Neuritin-A from Xenopus laevis posed a problem of mixed chemistry: its largely helical site placed hydrophobic side chains beside charged ones, and covering the former risked stripping water from the latter. The candidate partner was a nanobody, whose three binding loops (CDR1 to CDR3) rose from a supporting framework.

Target sequence: TGKCDAVFKGLSDCMLTLGDKVANYPQDLEEKKNLDTICSYWDDFHVCTVTALADCQEGAADIWEKLKRQSKNLNIQGSLFELCPGS

Starting binder: EVQLVESGGGLVKPGGSLRLSCAASGFTISGYFLAWFRQAPGKEREFVSAIHWSGRTYYVDSVKGRFTISRDNAKNSLYLQMNSLRAEDTAVYYCAALYISNDGDDLKLYWGQGTLVTVSS

Predicted structure:
Amino acid sequence: TGKCDAVFKGLSDCMLTLGDKVANYPQDLEEKKNLDTICSYWDDFHVCTVTALADCQEGAADIWEKLKRQSKNLNIQGSLFELCPGS
Amino acid sequence: EVQLVESGGGLVKPGGSLRLSCAASGFTISGYFLAWFRQAPGKEREFVSAIHWSGRTYYVDSVKGRFTISRDNAKNSLYLQMNSLRAEDTAVYYCAALYISNDGDDLKLYWGQGTLVTVSS
């Protein structure tokens, strides 16, 4: 309830934006440039996520868990995490 | 035990420069997406700049060309070089570190306590 309710919508919007960009990226680019483009969308997602969580310190883990369930139903790509390694 | 500690804030005249530092302890920054945010009195916290673990950088339009973000994984630290400072840059500056695990199961987000930057004649 309160400010944390808006966080779920904000994070969900971040995931939908990522999904839309990945689905519509230009396919005529070289393979390396395609990867760079996709990973820039992943970086945008990180900015979006930090921004959405800025106002809700408590309950972020619960909201993330709910989003993970919704993202599985929306076929959001686990492979994107692997394609753009931070570790 | 996990900490982000900002330093380098202070009072500076318009047109001046400051360099902010953010030292991490209790974790290593190498796999983290790092960012600076700021909060002016009476306003919401706003995004300033971010740096990916690969080195790719992002800036809000109002600071492009004036601010430079950098990271030093060996010193476990994040930096923000602020040049050509303006009165509207006055704010408490916060560093943040975000990690989302490869399988998406875990999210870690850490914030510092902030350092005050005042730009005034």

Nothing was measured, and all structures and outcomes came from computation. Residues were numbered sequentially along each chain, without an antibody scheme. Every substitution was made in the binder, using the running best, initially the starting sequence.

## Design 1: p.Ile100Val

In CDR3, binder Ile100 lay against target Phe45, Trp64 and Phe81. Shortening it to valine loosened the predicted hold, so isoleucine stayed. Valine could not be placed reliably, but it may have been too short for this aromatic cluster.

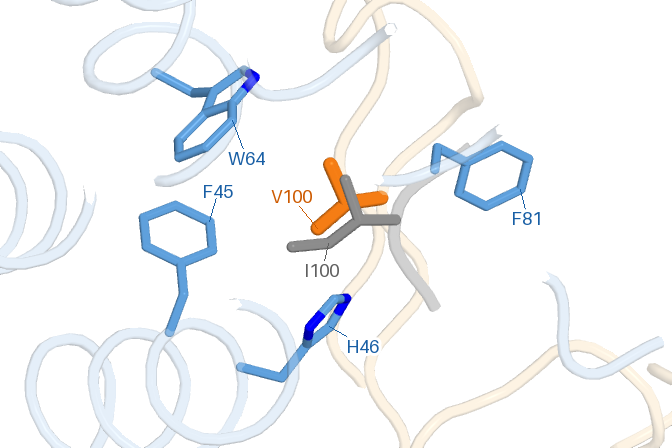
The p.Ile100Val site, with the old side chain gray, the new one orange, and target Phe45, His46, Trp64 and Phe81 blue. These views use one predicted model apiece and draw its polar contacts as dashes; a bond that most other predictions lack is treated as absent in the text.

## Design 2: p.Phe33Tyr

Binder Phe33, in CDR1, covered target His46 and Val47. The tyrosine version matched the running best in prediction and was set aside. Tyrosine kept both contacts, suggesting that its hydroxyl added little.

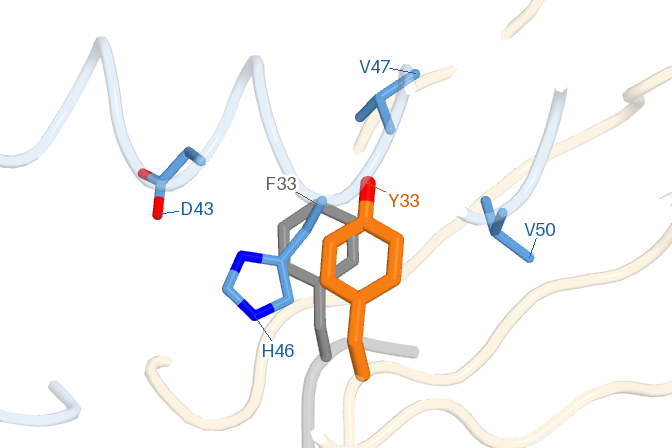
Substitution p.Phe33Tyr beside target His46 and Val47.

## Design 3: p.Tyr99Arg and p.Leu107Ile

Within CDR3, Tyr99 had no consistent partner, while Leu107 touched target Leu53 and Trp64. The pair seemed inconsequential for predicted binding and was dropped. Binder Arg99 likewise found no steady partner, and Ile107 retained only target Trp64. A new hydrogen bond from the binder backbone to target Gln57 may have offset the loss.

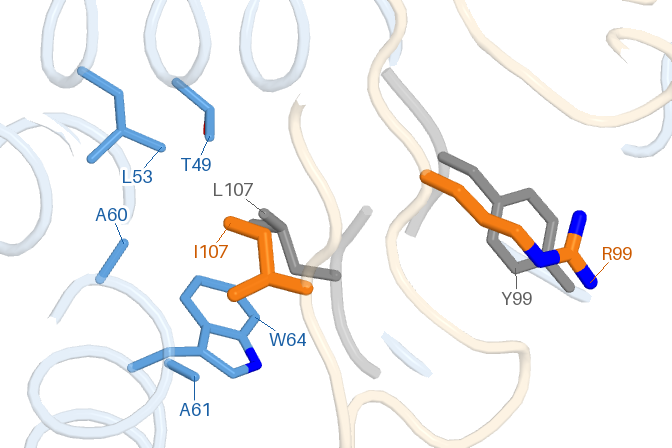
Substitutions p.Tyr99Arg and p.Leu107Ile with target Leu53 and Trp64.

## Design 4: p.Arg56Asn

Binder Arg56, in CDR2, formed a salt bridge with target Asp43. Asparagine brought essentially no change in computed binding, and arginine stayed. The new residue only grazed Asp43, and binder Asp105 also lost its bonds to target Lys68, so neither salt bridge appeared essential.

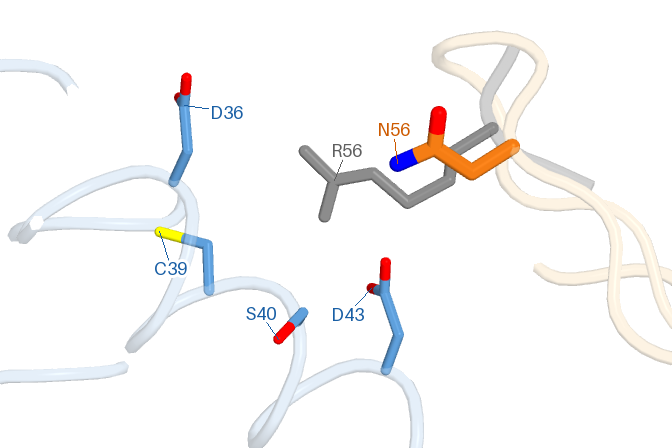
Substitution p.Arg56Asn near target Ser40 and Asp43.

## Design 5: p.Asp105Gln

In CDR3, Asp105 engaged target Lys68 through a salt bridge and a backbone hydrogen bond. Glutamine was evaluated here and predicted to be favorable, giving a new running best. Only the backbone bond remained. Exposed ion pairs often barely repay the cost of shedding water, but the contacts alone did not explain the gain.

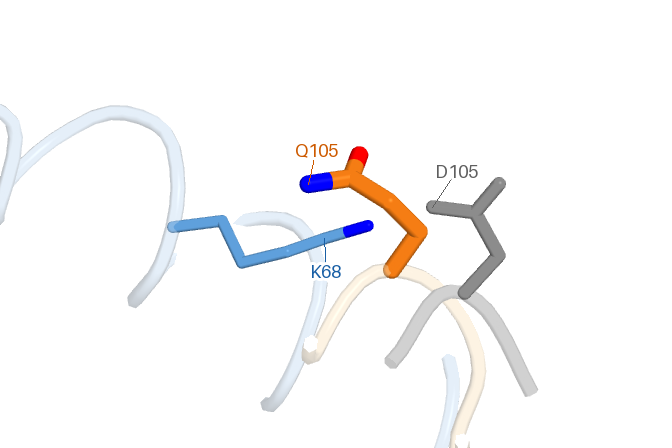
Substitution p.Asp105Gln opposite target Lys68.

## Design 6: p.Trp53Tyr and p.Gln105Asp

Binder Trp53, in CDR2, touched target His46, Pro85 and Gly86, hydrogen bonding to the backbone of the latter two; binder Gln105 had its backbone bond to target Lys68. The substitutions left the predicted hold about as it was, and neither was kept. Binder Tyr53 hydrogen bonded to target Trp42 and still met Pro85 and Gly86, while aspartate restored the salt bridge. Their separate effects were unresolved.

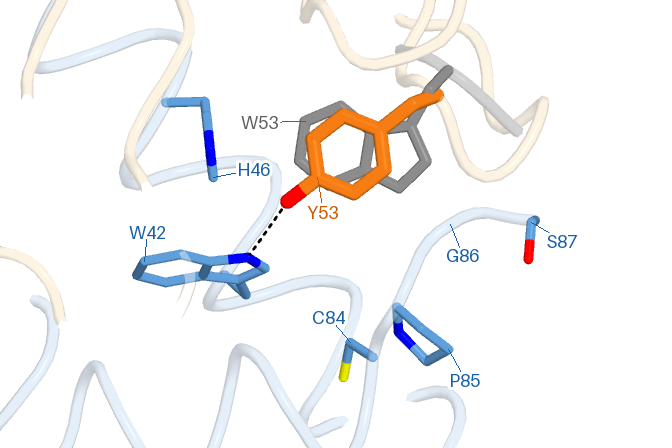
Substitution p.Trp53Tyr among target Trp42, His46, Pro85 and Gly86.

## Design 7: p.Tyr58Arg

In CDR2, Tyr58 hydrogen bonded to target Asp43 and rested on Val47. Arginine stood level with the running best in prediction and was not adopted. It reached target Ser40 and formed salt bridges with Asp43 and Asp44, but left Val47, apparently an even trade of packing for charge pairing.

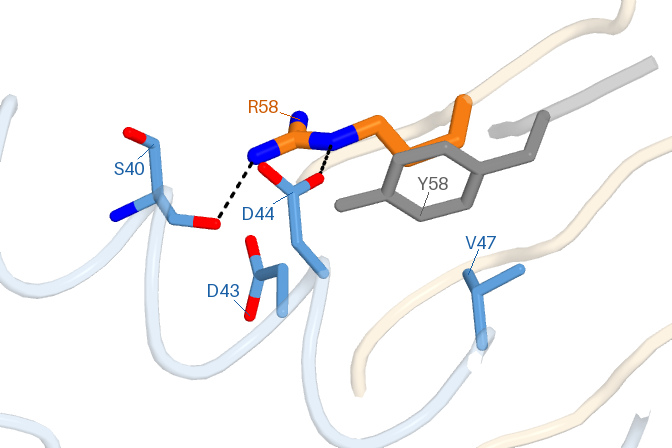
Substitution p.Tyr58Arg with target Ser40, Asp43, Asp44 and Val47.

## Design 8: p.Phe33Ser

This substitution removed the binder ring covering target His46 and Val47. It seemed to matter little for modelled binding, and phenylalanine remained. Serine scarcely reached His46, but binder Ala35 and Ala50 now met target Val50 and Val47, respectively, perhaps compensating.

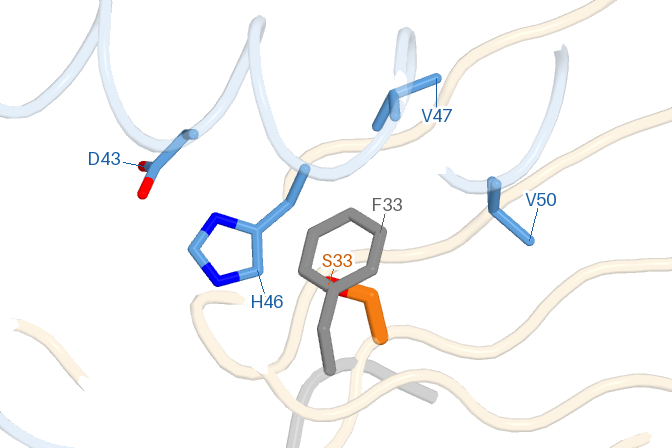
Substitution p.Phe33Ser beside target His46, Val47 and Val50.

## Design 9: p.Gly104Leu

Binder Gly104, in CDR3, made only a backbone hydrogen bond to target Trp64. With leucine, predicted binding increased, and this became the running best. Leucine preserved that bond and nestled against target Trp42, Trp64 and Ile76, probably burying hydrophobic surface that glycine had left uncovered.

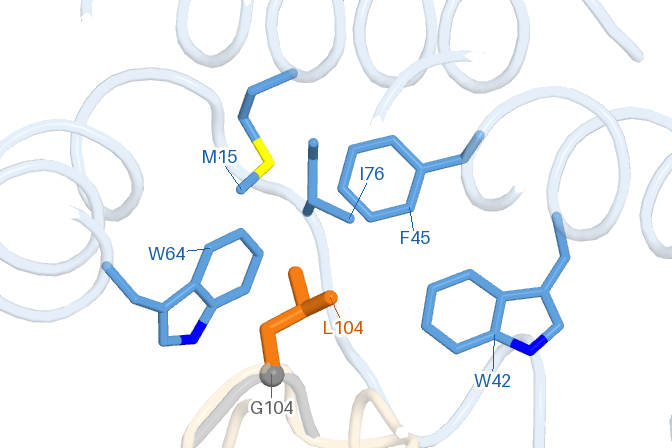
Substitution p.Gly104Leu among target Trp42, Trp64 and Ile76.

## Design 10: p.Ala96Met and p.Gln105Asn

In CDR3, Ala96 only brushed target Val50, and Gln105 made its backbone bond to target Lys68. On evaluation, the predicted effect was favorable, and both substitutions entered the running best. Methionine packed against Val50, as did binder framework residue Phe47, while asparagine kept the backbone bond. Fuller burial of the valine was a plausible cause, although other CDR3 contacts lapsed and neither substitution was tested alone.

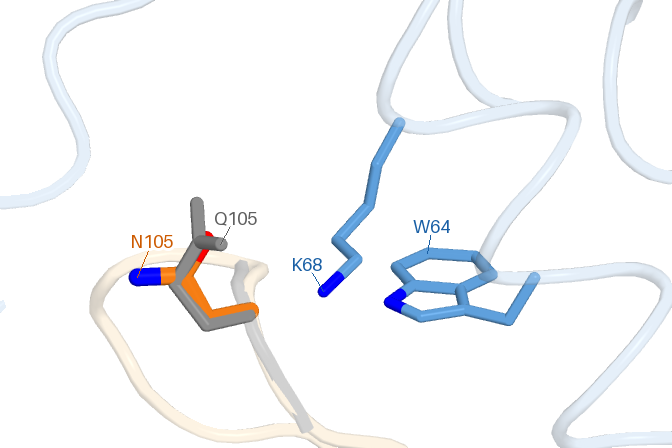
Substitution p.Gln105Asn near target Trp64 and Lys68.

## Design 11: p.Phe33Leu and p.Trp53Tyr

Binder Phe33 now covered target His46, Val47 and Val50, while binder Trp53 engaged target Trp42, His46, Pro85 and Gly86. Replacing both left the modelled grip much the same, so neither change was retained. Leucine lost Val47; tyrosine hydrogen bonded to Trp42 and touched Gly86 and Ser87. New hydrogen bonds from CDR2 to target Asp43 and His46 may have balanced the losses.

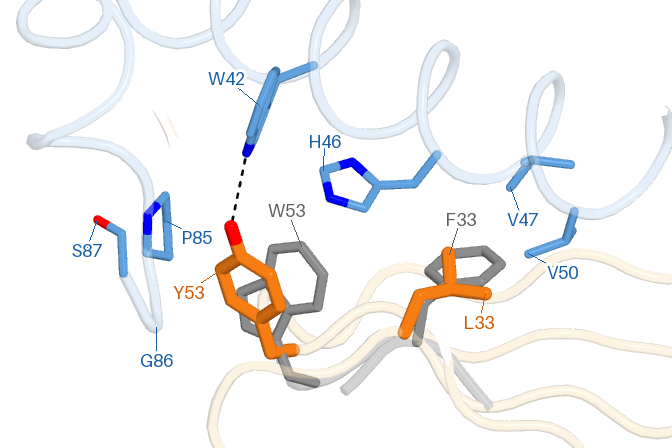
Substitutions p.Phe33Leu and p.Trp53Tyr with target Trp42, His46, Val50 and Gly86.

## Design 12: p.Phe33Leu

Here leucine alone replaced the binder ring over target His46, Val47 and Val50. The design was predicted to underperform the running best and was discarded. Leucine reached the same residues, so its contacts did not explain the decline. Nor was a ring strictly required, since serine had been tolerated in an earlier background.

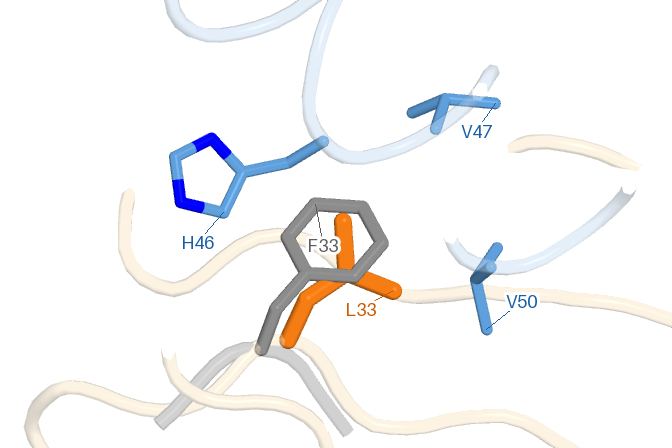
Substitution p.Phe33Leu against target His46, Val47 and Val50.

## Design 13: p.Gly31Asn and p.Asn105Asp

Binder Gly31, in CDR1, skimmed target Gly86, and binder Asn105 had its backbone bond to target Lys68. Together the substitutions appeared neutral for predicted binding and were not carried forward. Binder Asn31 remained peripheral, while Asp105 regained the salt bridge, again without evident benefit.

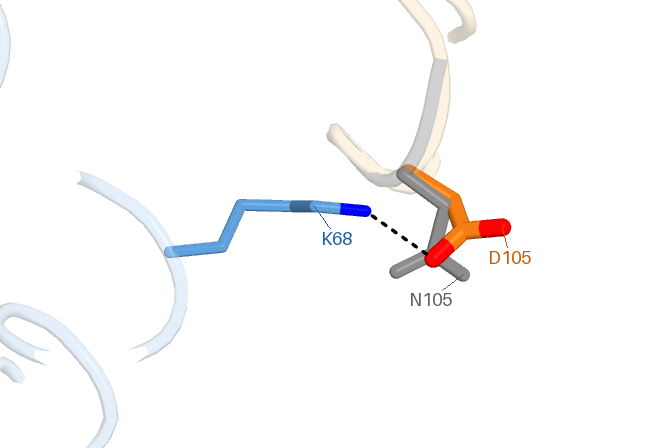
Substitution p.Asn105Asp facing target Lys68.

## Design 14: p.Leu104Gly

Binder Leu104 lay against target Trp42 and Trp64. Reverting to glycine decreased computed binding, so leucine stayed. Glycine made backbone hydrogen bonds to target Trp64 and Lys68, which apparently could not replace the nonpolar packing.

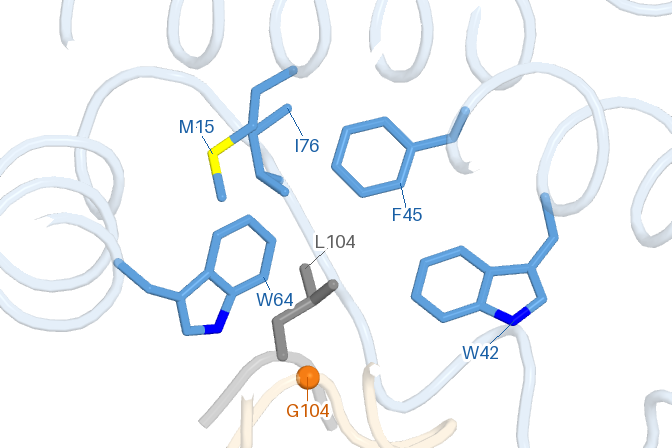
Substitution p.Leu104Gly beside target Trp42 and Trp64.

## Design 15: p.Leu109Phe

In CDR3, Leu109 touched target Leu53 and Ala60. Phenylalanine was assessed, predicted to be unfavorable, and rejected. It added contacts with target Cys56 and Gln57, but binder Leu104 and Leu107 lost their packing against target Trp64 and Ala60, respectively. The larger ring may have displaced the loop.

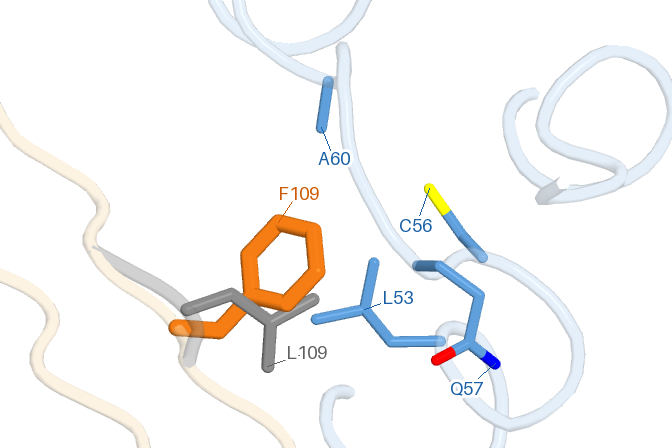
Substitution p.Leu109Phe with target Leu53, Cys56, Gln57 and Ala60.

## Design 16: p.Trp53Arg

Binder Trp53 spanned target Trp42, His46 and the C-terminal loop. Arginine left the expected hold roughly unchanged, and tryptophan was retained. The new side chain gave up the aromatic partners but hydrogen bonded to target Ser87 and the Gly86 backbone. A new salt bridge between binder Glu44 and target Lys3 may also have compensated.

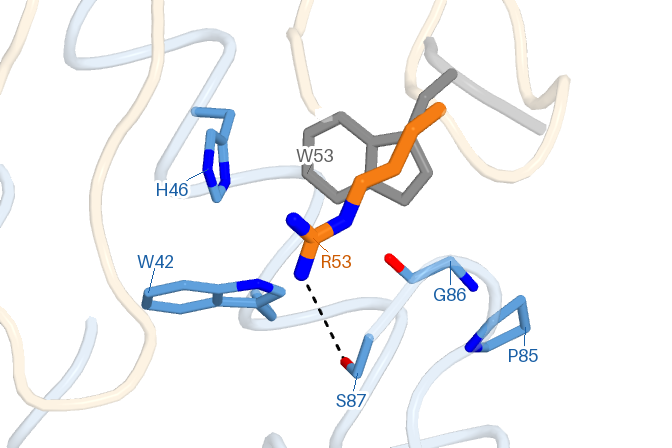
Substitution p.Trp53Arg near target Trp42, His46, Gly86 and Ser87.

## Design 17: p.Tyr58Lys

Binder Tyr58 by now touched only target Val47. The lysine design fell short of the running best in prediction and was dropped. Lysine still met Val47, leaving the decline unexplained by lost contacts. Unlike arginine earlier, it formed no salt bridges, so its charge may have gone uncompensated.

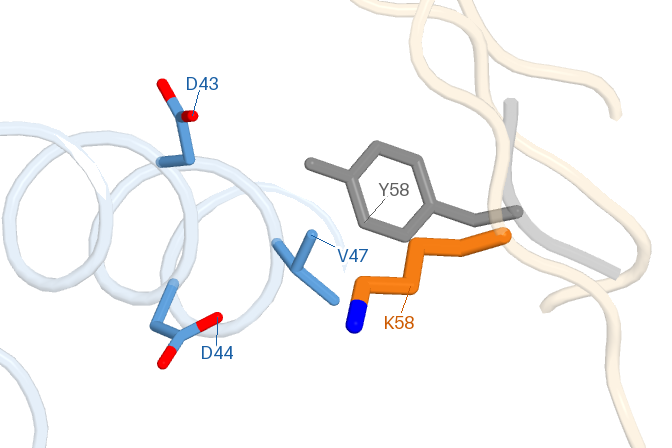
Substitution p.Tyr58Lys beside target Asp43, Asp44 and Val47.

## Design 18: p.Trp53Tyr and p.Leu104Gly

Binder Trp53 and Leu104 both touched target Trp42, the former also reaching His46 and the C-terminal loop, the latter Trp64. The pair seemed strongly unfavorable to predicted binding and was rejected. Tyrosine hydrogen bonded to Trp42 and met target Pro85 and Gly86, while glycine kept only its backbone bond. Glycine alone had already been costly, and removing both residues' packing against Trp42 may have deepened the loss.

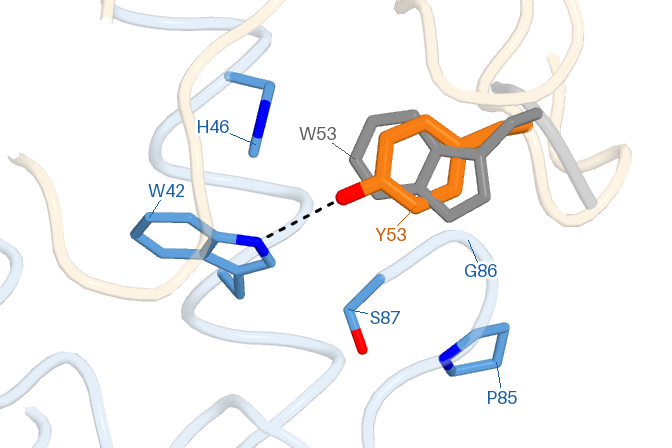
Substitution p.Trp53Tyr with target Trp42, His46, Pro85 and Gly86.

## What the predictions favored

The best design overall was design 10, carrying p.Ala96Met, p.Gly104Leu and p.Asp105Asn relative to the start. Its predicted binding was far better than that of the starting nanobody, although confidence in the modelled interface was moderate.

Final binder: EVQLVESGGGLVKPGGSLRLSCAASGFTISGYFLAWFRQAPGKEREFVSAIHWSGRTYYVDSVKGRFTISRDNAKNSLYLQMNSLRAEDTAVYYCMALYISNDLNDLKLYWGQGTLVTVSS

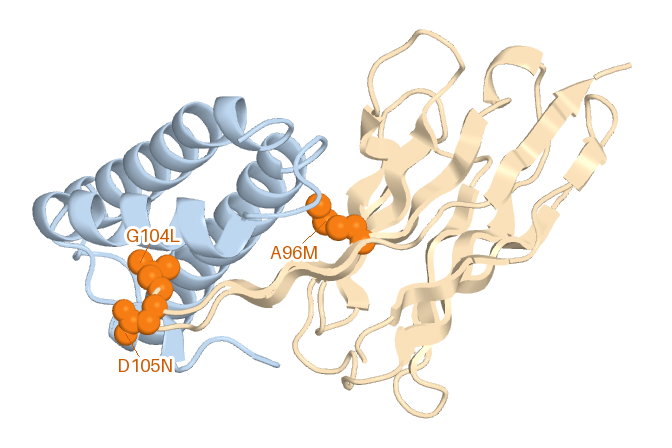
The final complex, with the target pale blue, the binder pale orange, and side chains differing from the start as orange spheres.

The predictions favored a hydrophobic CDR3 fitted closely to the target helices. The clearest case was binder Leu104 against target Trp42 and Trp64. Size mattered nearby, where isoleucine was preferred to valine at binder position 100 and leucine to phenylalanine at 109. Binder Met96, over target Val50, was supported only in combination with Asn105. At 105, a neutral amide retaining the backbone bond to target Lys68 sufficed.

CDR1 and CDR2 were more permissive, although nothing tried surpassed binder Phe33, Trp53 or Tyr58. The predictions argued against leucine alone at 33, lysine at 58, and glycine at 104, especially alongside tyrosine at 53. Designs that added salt bridges brought no computed gain; the modelled preference was for nonpolar side chains sized to cover the target's hydrophobic surface without disturbing their neighbors.